Substitutions in a minibinder against Clostridium thermarum shikimate kinase

Target, shikimate kinase: MELKKSNIVLIGMPGCGKSTIGRKLSARINWNFIDVDILIEERTRKSIHEIFQSGEDYFRDIESNVIEELEHKTSTVISTGGGIVKREKNIESLRKHGFIIFINRSPEKILKDIDIASRPLLSTKKENLLKLYAERIDLYKKYSDIEVSNDCKLKATLNKLYLICKERGLL

Starting binder: GIASAEFSVRRLDEGFYLVEAHVRAEDGTESDASLYLDPSDPDEVNHVAIAGVDQRLRDELVRRAKAALRRALQ

This is the structural model for those sequences.
Amino acid sequence: MELKKSNIVLIGMPGCGKSTIGRKLSARINWNFIDVDILIEERTRKSIHEIFQSGEDYFRDIESNVIEELEHKTSTVISTGGGIVKREKNIESLRKHGFIIFINRSPEKILKDIDIASRPLLSTKKENLLKLYAERIDLYKKYSDIEVSNDCKLKATLNKLYLICKERGLL
Amino acid sequence: GIASAEFSVRRLDEGFYLVEAHVRAEDGTESDASLYLDPSDPDEVNHVAIAGVDQRLRDELVRRAKAALRRALQ
């Protein structure tokens, strides 16, 4: 029997729904769930915000070390931070046993959710999100094994993901 | 562009279809792509799940795959 991918890895923009989708998918398929940002906070006993105060490279070094340790996981859905794609070695580690899914949620939909959840919406947040999207969209597409839209209802996205996992023999 | 593409269509659970494509680009590159489509919801058909695509060919491949699905459903 040939060894197949034994993990599912979710990549995508901040606000694309990776953690919510990851928790619900893992529960549905009876797999473990890891959120890399939560794991970083547990390991460091600091919030992501606090870690970024020491510099982005400092955070990225911690992030890469945590990602390397996840290589050994099996039957796990892994939700990653939006910037995981900035270092190709992170992708190489995750791809070793993980099927990488890009959760593509348009910036317009992400911004709409932000307006609902936090008030007021600032134009600076919109400009930063669009800049980030422009910088990263090609990397998400390049590094993923499959791209799945999350611009509709969450339940539709989850059903699509479950069917893809079954069809590809990941379960 | 796409020089040629061969499609196969298979029904999955819950009204989803898998459209598999063997694609030959005009530069001679060959690749295999998979598109997961739900033809029962017009909005969902526009939001495909896709694997294996050269991003330069994405829009053309999606268009051709949707046409192949429509032909298979007639």
């Amino acid at each position: 029997m040939e060894l197949k991918k034994s993990n599912i890895v979710l990549i995508g923009m901040p606000g694309c729904g990776k953690s919510t989708i990851g928790r619900k998918l893992s529960a549905r398929i009876n797999w473990n769930f890891i959120d890399v940002d939560i794991l970083i906070e547990e390991r460091t006993r600091k919030s992501i915000h606090e870690i970024f105060q020491s510099g982005e490279d400092y955070f990225r070094d911690i992030e890469s070390n945590v990602i390397e340790e996840l290589e050994h996981k099996t039957s796990t859905v892994i939700s990653t931070g939006g910037g995981i794609v900035k270092r190709e070695k992170n992708i190489e580690s995750l791809r070793k046993h993980g099927f990488i899914i890009f959760i593509n949620r348009s910036p317009e939909k992400i911004l709409k959710d932000i307006d609902i959840a936090s008030r007021p919406l600032l134009s600076t947040k919109k400009e930063n999100l669009l800049k980030l999207y422009a910088e990263r969209i090609d990397l998400y597409k390049k590094y993923s094994d499959i791209e799945v839209s999350n611009d509709c209802k969450l339940k539709a996205t989850l059903n699509k993901l479950y069917l893809i996992c079954k069809e590809r023999g990941l379960l | 562009g796409i020089a040629s593409a061969e499609f196969s269509v298979r029904r999955l659970d819950e009204g989803f279809y898998l459209v598999e494509a063997h694609v030959r680009a005009e530069d001679g590159t060959e690749s295999d792509a998979s598109l997961y489509l739900d033809p029962s919801d017009p909005d969902e058909v526009n939001h495909v799940a896709i694997a294996g695509v050269d991003q330069r060919l994405r829009d053309e491949l999606v268009r051709r795959a949707k046409a192949a699905l429509r032909r298979a459903l007639q």

All structures and binding changes described here were predicted by computer, not measured in the lab.

Round 1. Introducing Val48Ala into the binder lowered its predicted affinity for the target. Val48, on the binder's fourth strand, had only grazed the target's Glu147 and Ser149, and the alanine variant could not be placed reliably. Those faint contacts explained little, though valine generally suits a strand better than alanine does. The starting design remained the reference.

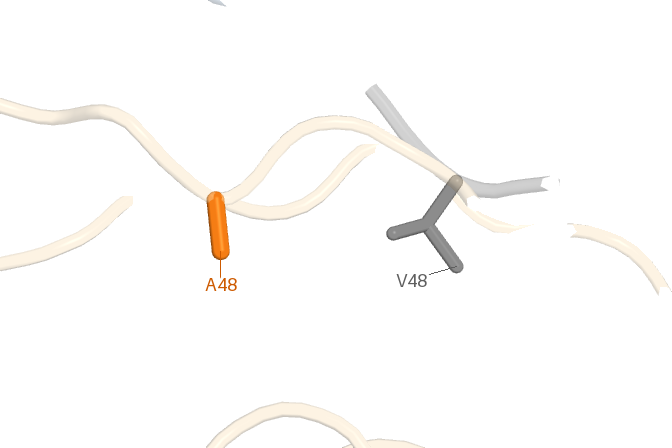
Val48Ala overlaid on the earlier pose, with the old side chain gray and the new one orange; target residues, blue in the close-ups, are too distant to appear here. These views use one predicted model apiece and draw its polar contacts as dashes; the text follows the consensus of the predictions, so the two can differ.

Round 2. The binder was altered by Leu12Ser + Phe16Lys. Its predicted grip was thereby loosened. Leu12, on the first strand, had rested against the target's Glu167, and Phe16, on the second, against Lys160 and Leu163. The variant had no dependable pose. Both substitutions removed hydrophobic surface, and one risked putting a positive charge beside Lys160, but their effects could not be separated.

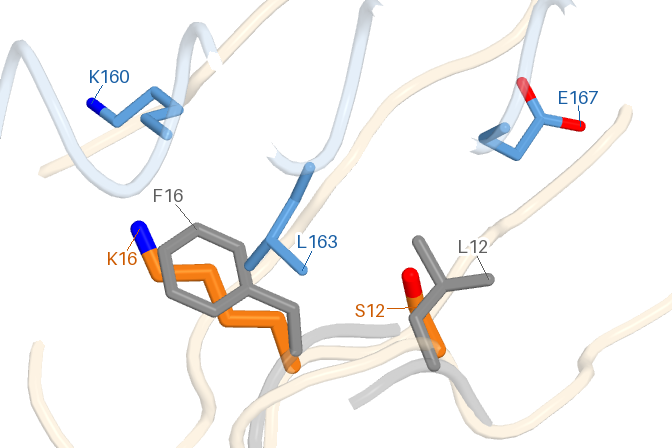
Leu12Ser + Phe16Lys overlaid on the earlier pose, with target Lys160, Leu163 and Glu167.

Round 3. Model output for Ala51Asn: impaired binding. Ala51, on the fourth strand, had packed against the target's Ile146. The asparagine variant's position was uncertain, but a larger, polar side chain plausibly fitted this hydrophobic spot less well than a methyl group.

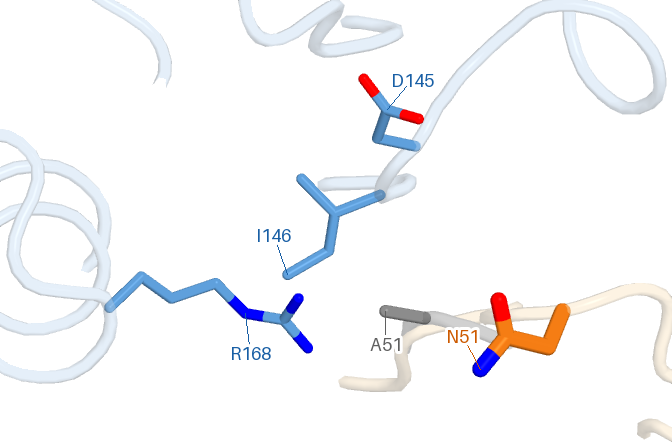
Ala51Asn overlaid on the earlier pose, with target Asp145, Ile146 and Arg168.

Round 4. Introducing Leu12Asp reduced the expected affinity, and no trustworthy complex emerged. Aspartate would give up leucine's packing against the target's Glu167 and bring like charges together. Since the serine variant had also lost ground, the missing hydrophobic contact may have mattered as well as the charge.

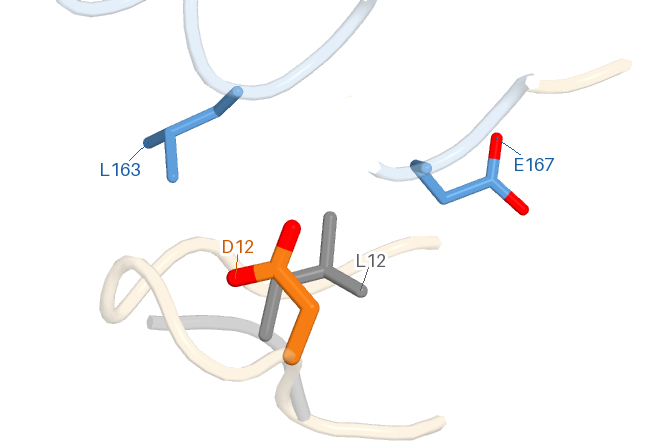
Leu12Asp overlaid on the earlier pose, with target Leu163 and Glu167.

Round 5. The binder received Arg10His + His47Trp, and its modelled hold weakened. Arg10, on the first strand, had formed a salt bridge with the target's Glu167. His47, on the fourth, had packed against Cys152 and made a backbone hydrogen bond with Lys160. The variant's placement was unclear. A short, mostly neutral histidine would replace arginine poorly, and tryptophan might have been too bulky, so either could have been responsible.

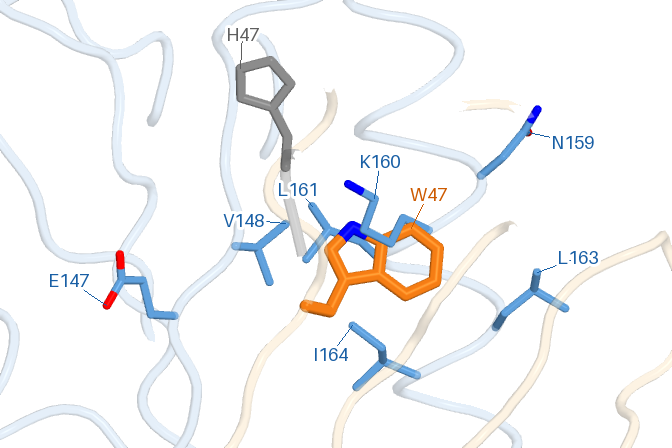
His47Trp overlaid on the earlier pose, with target residues including Glu147, Val148, Lys160 and Leu163.

Round 6. The prediction for Arg10Gln was poorer binding, with no well-defined pose. Glutamine can form hydrogen bonds but has no charge to pair with the target's Glu167. With position 10 changed alone, the result suggested that the salt bridge was useful.

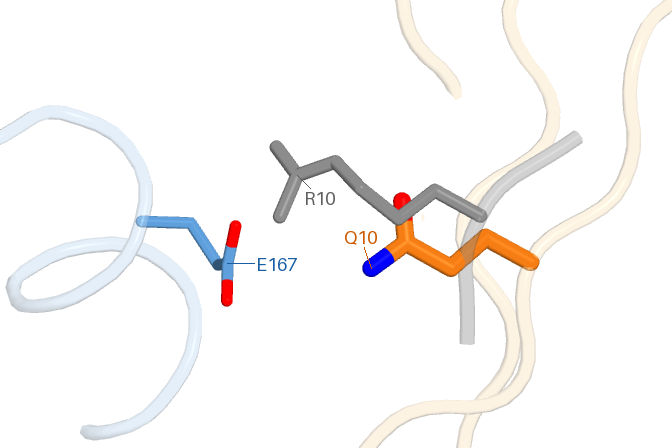
Arg10Gln, with target Glu167.

Round 7. Introducing Asp13Asn lowered the computed affinity. Asp13, on the first strand, had formed a salt bridge with the target's Lys166, which the similarly shaped but neutral asparagine cannot do. The variant could not be docked with confidence, however, so the lost charge was not established as the cause.

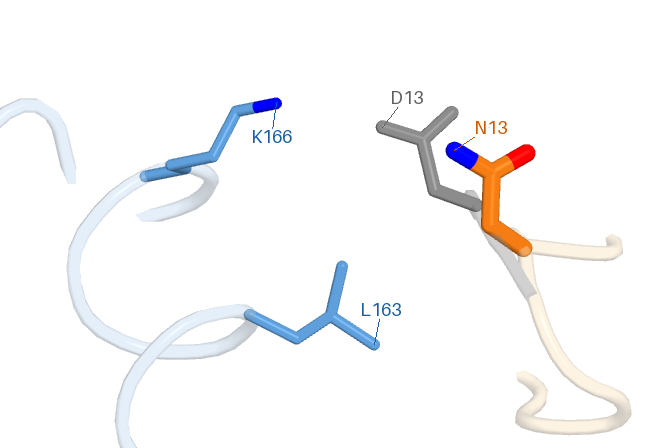
Asp13Asn, with target Leu163 and Lys166.

Round 8. The binder was altered by Leu18Thr + Arg58Tyr, which loosened its predicted grip. Leu18, on the second strand, had brushed the target's Glu167, while Arg58, on the binder's helix, had made a salt bridge with Glu147. The pair removed both hydrophobic bulk and a charge. With the pose unresolved, this round could not tell which mattered.

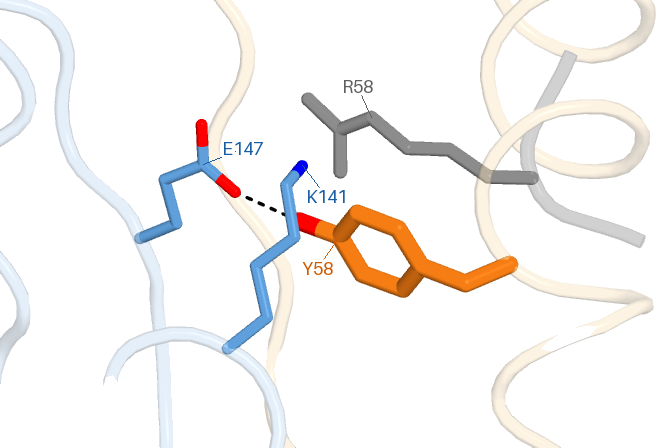
Arg58Tyr, with target Lys141 and Glu147.

Round 9. Model output for Tyr36Phe: weaker binding. Tyr36, on the third strand, had packed against the target's Ile146, Ile164 and Glu167 and hydrogen-bonded to Glu167 and Arg168. Phenylalanine keeps the ring and lacks only the hydroxyl, yet the variant found no reliable pose. The hydroxyl's hydrogen bonds therefore seemed important.

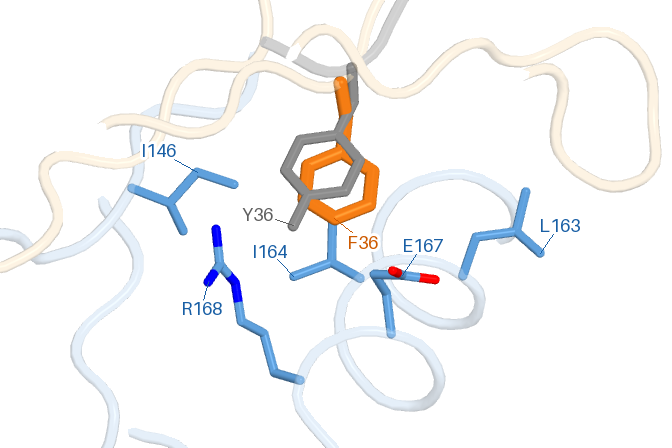
Tyr36Phe, with target Ile146, Leu163, Ile164, Glu167 and Arg168.

Round 10. Introducing Tyr36Arg + Glu44Ile decreased the predicted affinity and left the complex ill-defined. Glu44, in a binder loop, had made no consistent target contact. That made position 36 the likelier cause, though it was not isolated: arginine would put a flexible, charged side chain where a ring had lain against two target isoleucines, close to Arg168.

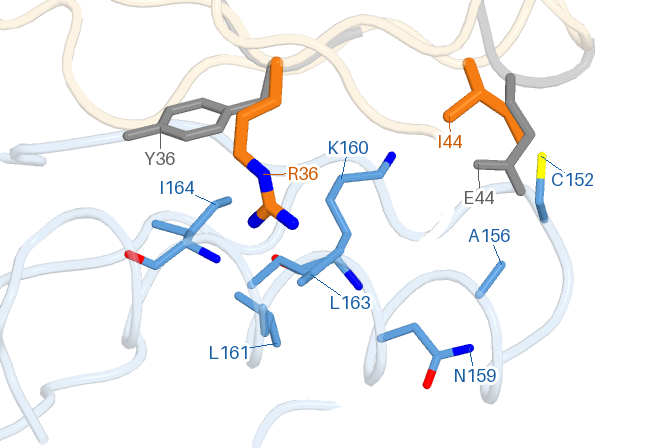
Tyr36Arg + Glu44Ile overlaid on the earlier pose, with target residues including Lys160, Leu163 and Ile164.

Round 11. The binder was given Asp13Phe + Val48His, and its modelled grip stayed about as it was. Phenylalanine could not keep Asp13's salt bridge with the target's Lys166, and histidine replaced a valine that hardly reached Glu147 and Ser149. The tie hinted that the bridge was dispensable, but this pose was also doubtful and the substitutions might have offset each other. The starting design was still the reference.

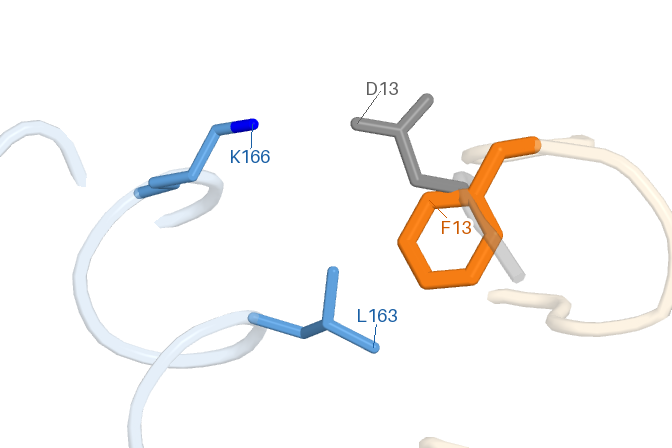
Asp13Phe overlaid on the earlier pose, with target Leu163 and Lys166.

Round 12. The prediction for Pro39Tyr was greatly improved binding. Neither proline nor tyrosine at this binder loop position touched the target consistently, but contacts shifted elsewhere. The binder's Asp13 now packed against the target's Leu163, Phe16 against Ile164, and Asp38 against Lys160. Meanwhile Asp13 lost its salt bridge with Lys166, and Ala49 its packing against Lys160. The benefit was apparently indirect: removing proline's backbone constraint may have let the neighbouring strands settle better against the target helix. This variant became the reference.

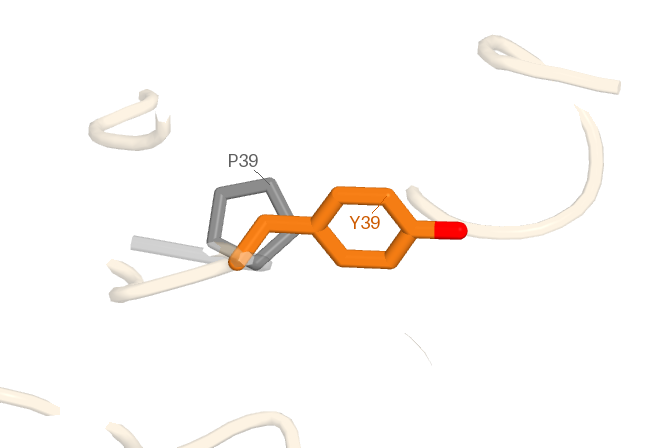
Pro39Tyr, with no target residue near enough to be drawn.

Round 13. Introducing Asp38Asn + Arg58Gln lowered the expected affinity. On the third strand, Asp38's packing against the target's Lys160 gave way to a hydrogen bond from asparagine. Arg58 had bridged to Glu147 while sitting near the like-charged Lys141, whereas glutamine hydrogen-bonded to Lys141. The new bonds may not have made up for the lost charge attraction, but neither substitution was tested alone.

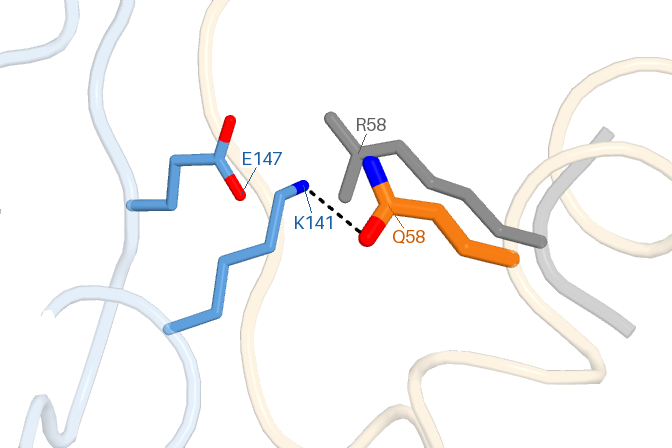
Arg58Gln, with target Lys141 and Glu147.

Round 14. The binder was altered by Phe16Leu, and its computed hold slackened. Phe16 had spanned the target's Lys160, Leu163 and Ile164, but leucine reached only Leu163. The binder's Asp38 also stopped packing against Lys160. Hydrophobicity alone seemed insufficient here, with the broad ring probably needed to cover this face of the helix.

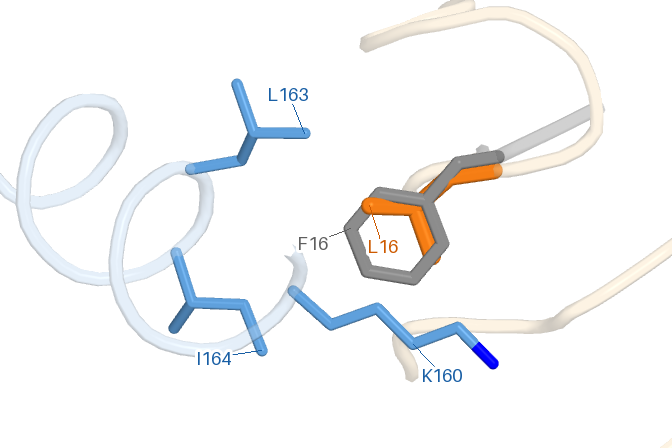
Phe16Leu, with target Lys160, Leu163 and Ile164.

Round 15. Model output for Arg58Tyr: essentially unaltered binding. Tyrosine only skimmed the target's Glu147, giving up the salt bridge but also removing the positive charge near Lys141. These effects may have cancelled. The result cast suspicion on Leu18Thr in round 8 and Asp38Asn in round 13, although the former had a different reference and the latter came with glutamine at 58. The substitution was not kept.

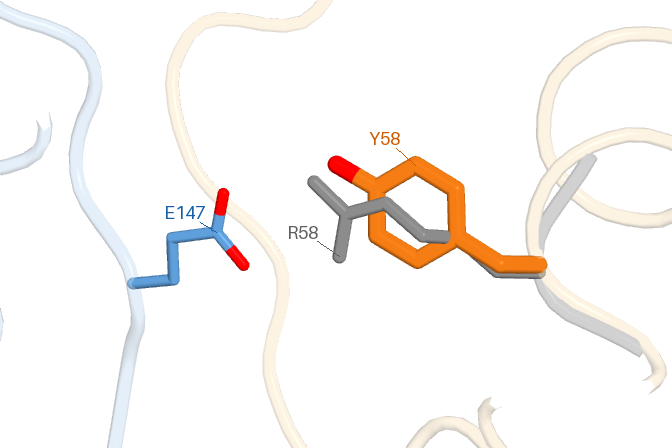
Arg58Tyr, with target Glu147.

Round 16. Introducing Ala33Ser + His47Leu raised the predicted affinity. Position 33, on the third strand, had no lasting target contact before or after. His47 by now only grazed the target's Ser149, and leucine did the same. The contacts did not explain the gain, and neither substitution could be credited alone. Both joined Pro39Tyr in the new reference.

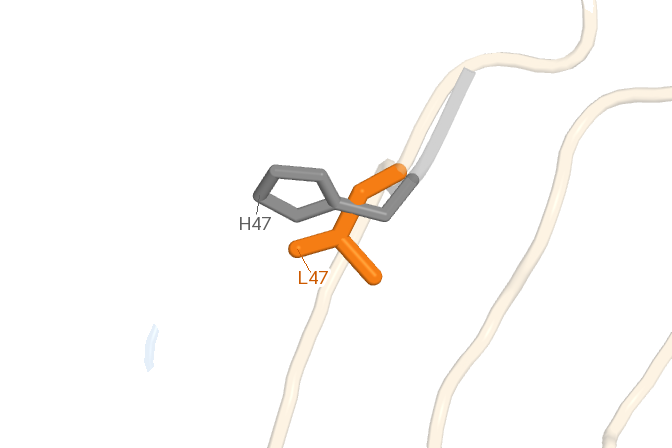
His47Leu, with no target residue within drawing distance.

Round 17. The binder was modified with Asp13Ala + Gly52Ile, leaving its predicted grip much the same. Asp13's packing against the target's Leu163 dwindled to a light touch with alanine. In the loop after the fourth strand, Gly52 had just reached Asp145, and isoleucine made no regular contact. Both contacts appeared to contribute little in this reference, which was retained.

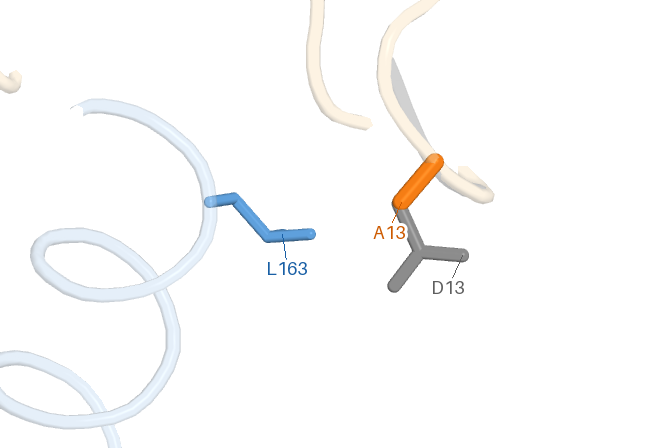
Asp13Ala, with target Leu163.

Round 18. The prediction for Ile50Phe + Ala51Asn was severely impaired binding. On the fourth strand, Phe50 kept the backbone-to-backbone hydrogen bond with the target's Glu147 but lost Ile50's packing against it. Asn51 traded alanine's packing on Ile146 for a hydrogen bond to the backbone of Asp145. Close packing along this strand seemed worth more than an added polar bond. Ala51Asn had also fared worse alone in round 3, but its share of this larger drop was unknown.

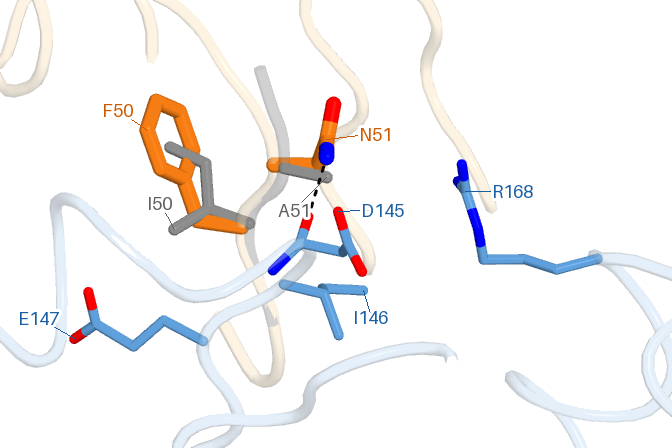
Ile50Phe + Ala51Asn, with target Asp145, Ile146, Glu147 and Arg168.

The best design came from round 16 and carried Ala33Ser + Pro39Tyr + His47Leu. It was predicted to bind far better than the starting design, with a confidently modelled interface.

Final binder: GIASAEFSVRRLDEGFYLVEAHVRAEDGTESDSSLYLDYSDPDEVNLVAIAGVDQRLRDELVRRAKAALRRALQ

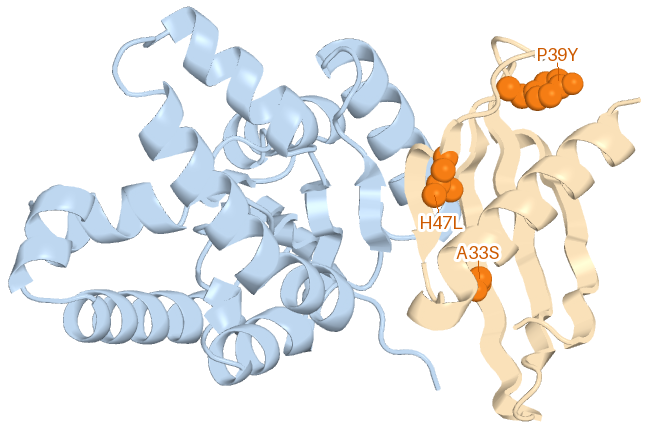
The whole final complex, with the target pale blue, the binder pale orange and the side chains that differ from the start as orange spheres.

The predictions favored a binder that paired with the target strand running from Ile146 to Ser149 and covered the helix from Lys160 to Arg168. In the final model, the binder's Val48 and Ile50 made backbone hydrogen bonds with Ser149 and Glu147, while the small, nonpolar Ala49 and Ala51 packed against Ile146. Against the helix, the preferred side chains were a broad aromatic ring at 16, tyrosine with its hydroxyl at 36, and a positive charge at 10 and hydrophobic leucine at 12, both facing Glu167. An acidic residue at 38, salt-bridged to Lys160 in the final model, also looked useful, on less direct evidence.

The predictions argued against shrinking Phe16 or Val48, replacing Tyr36, neutralizing Arg10, or putting polar residues at 12 or 51. Positions 13 and 58 tolerated some replacements, so not every salt bridge needed preserving. The gains came from positions with little or no direct target contact, most of all from tyrosine in place of proline at 39, so the modelled interface favored keeping the central contacts and adjusting the scaffold around them.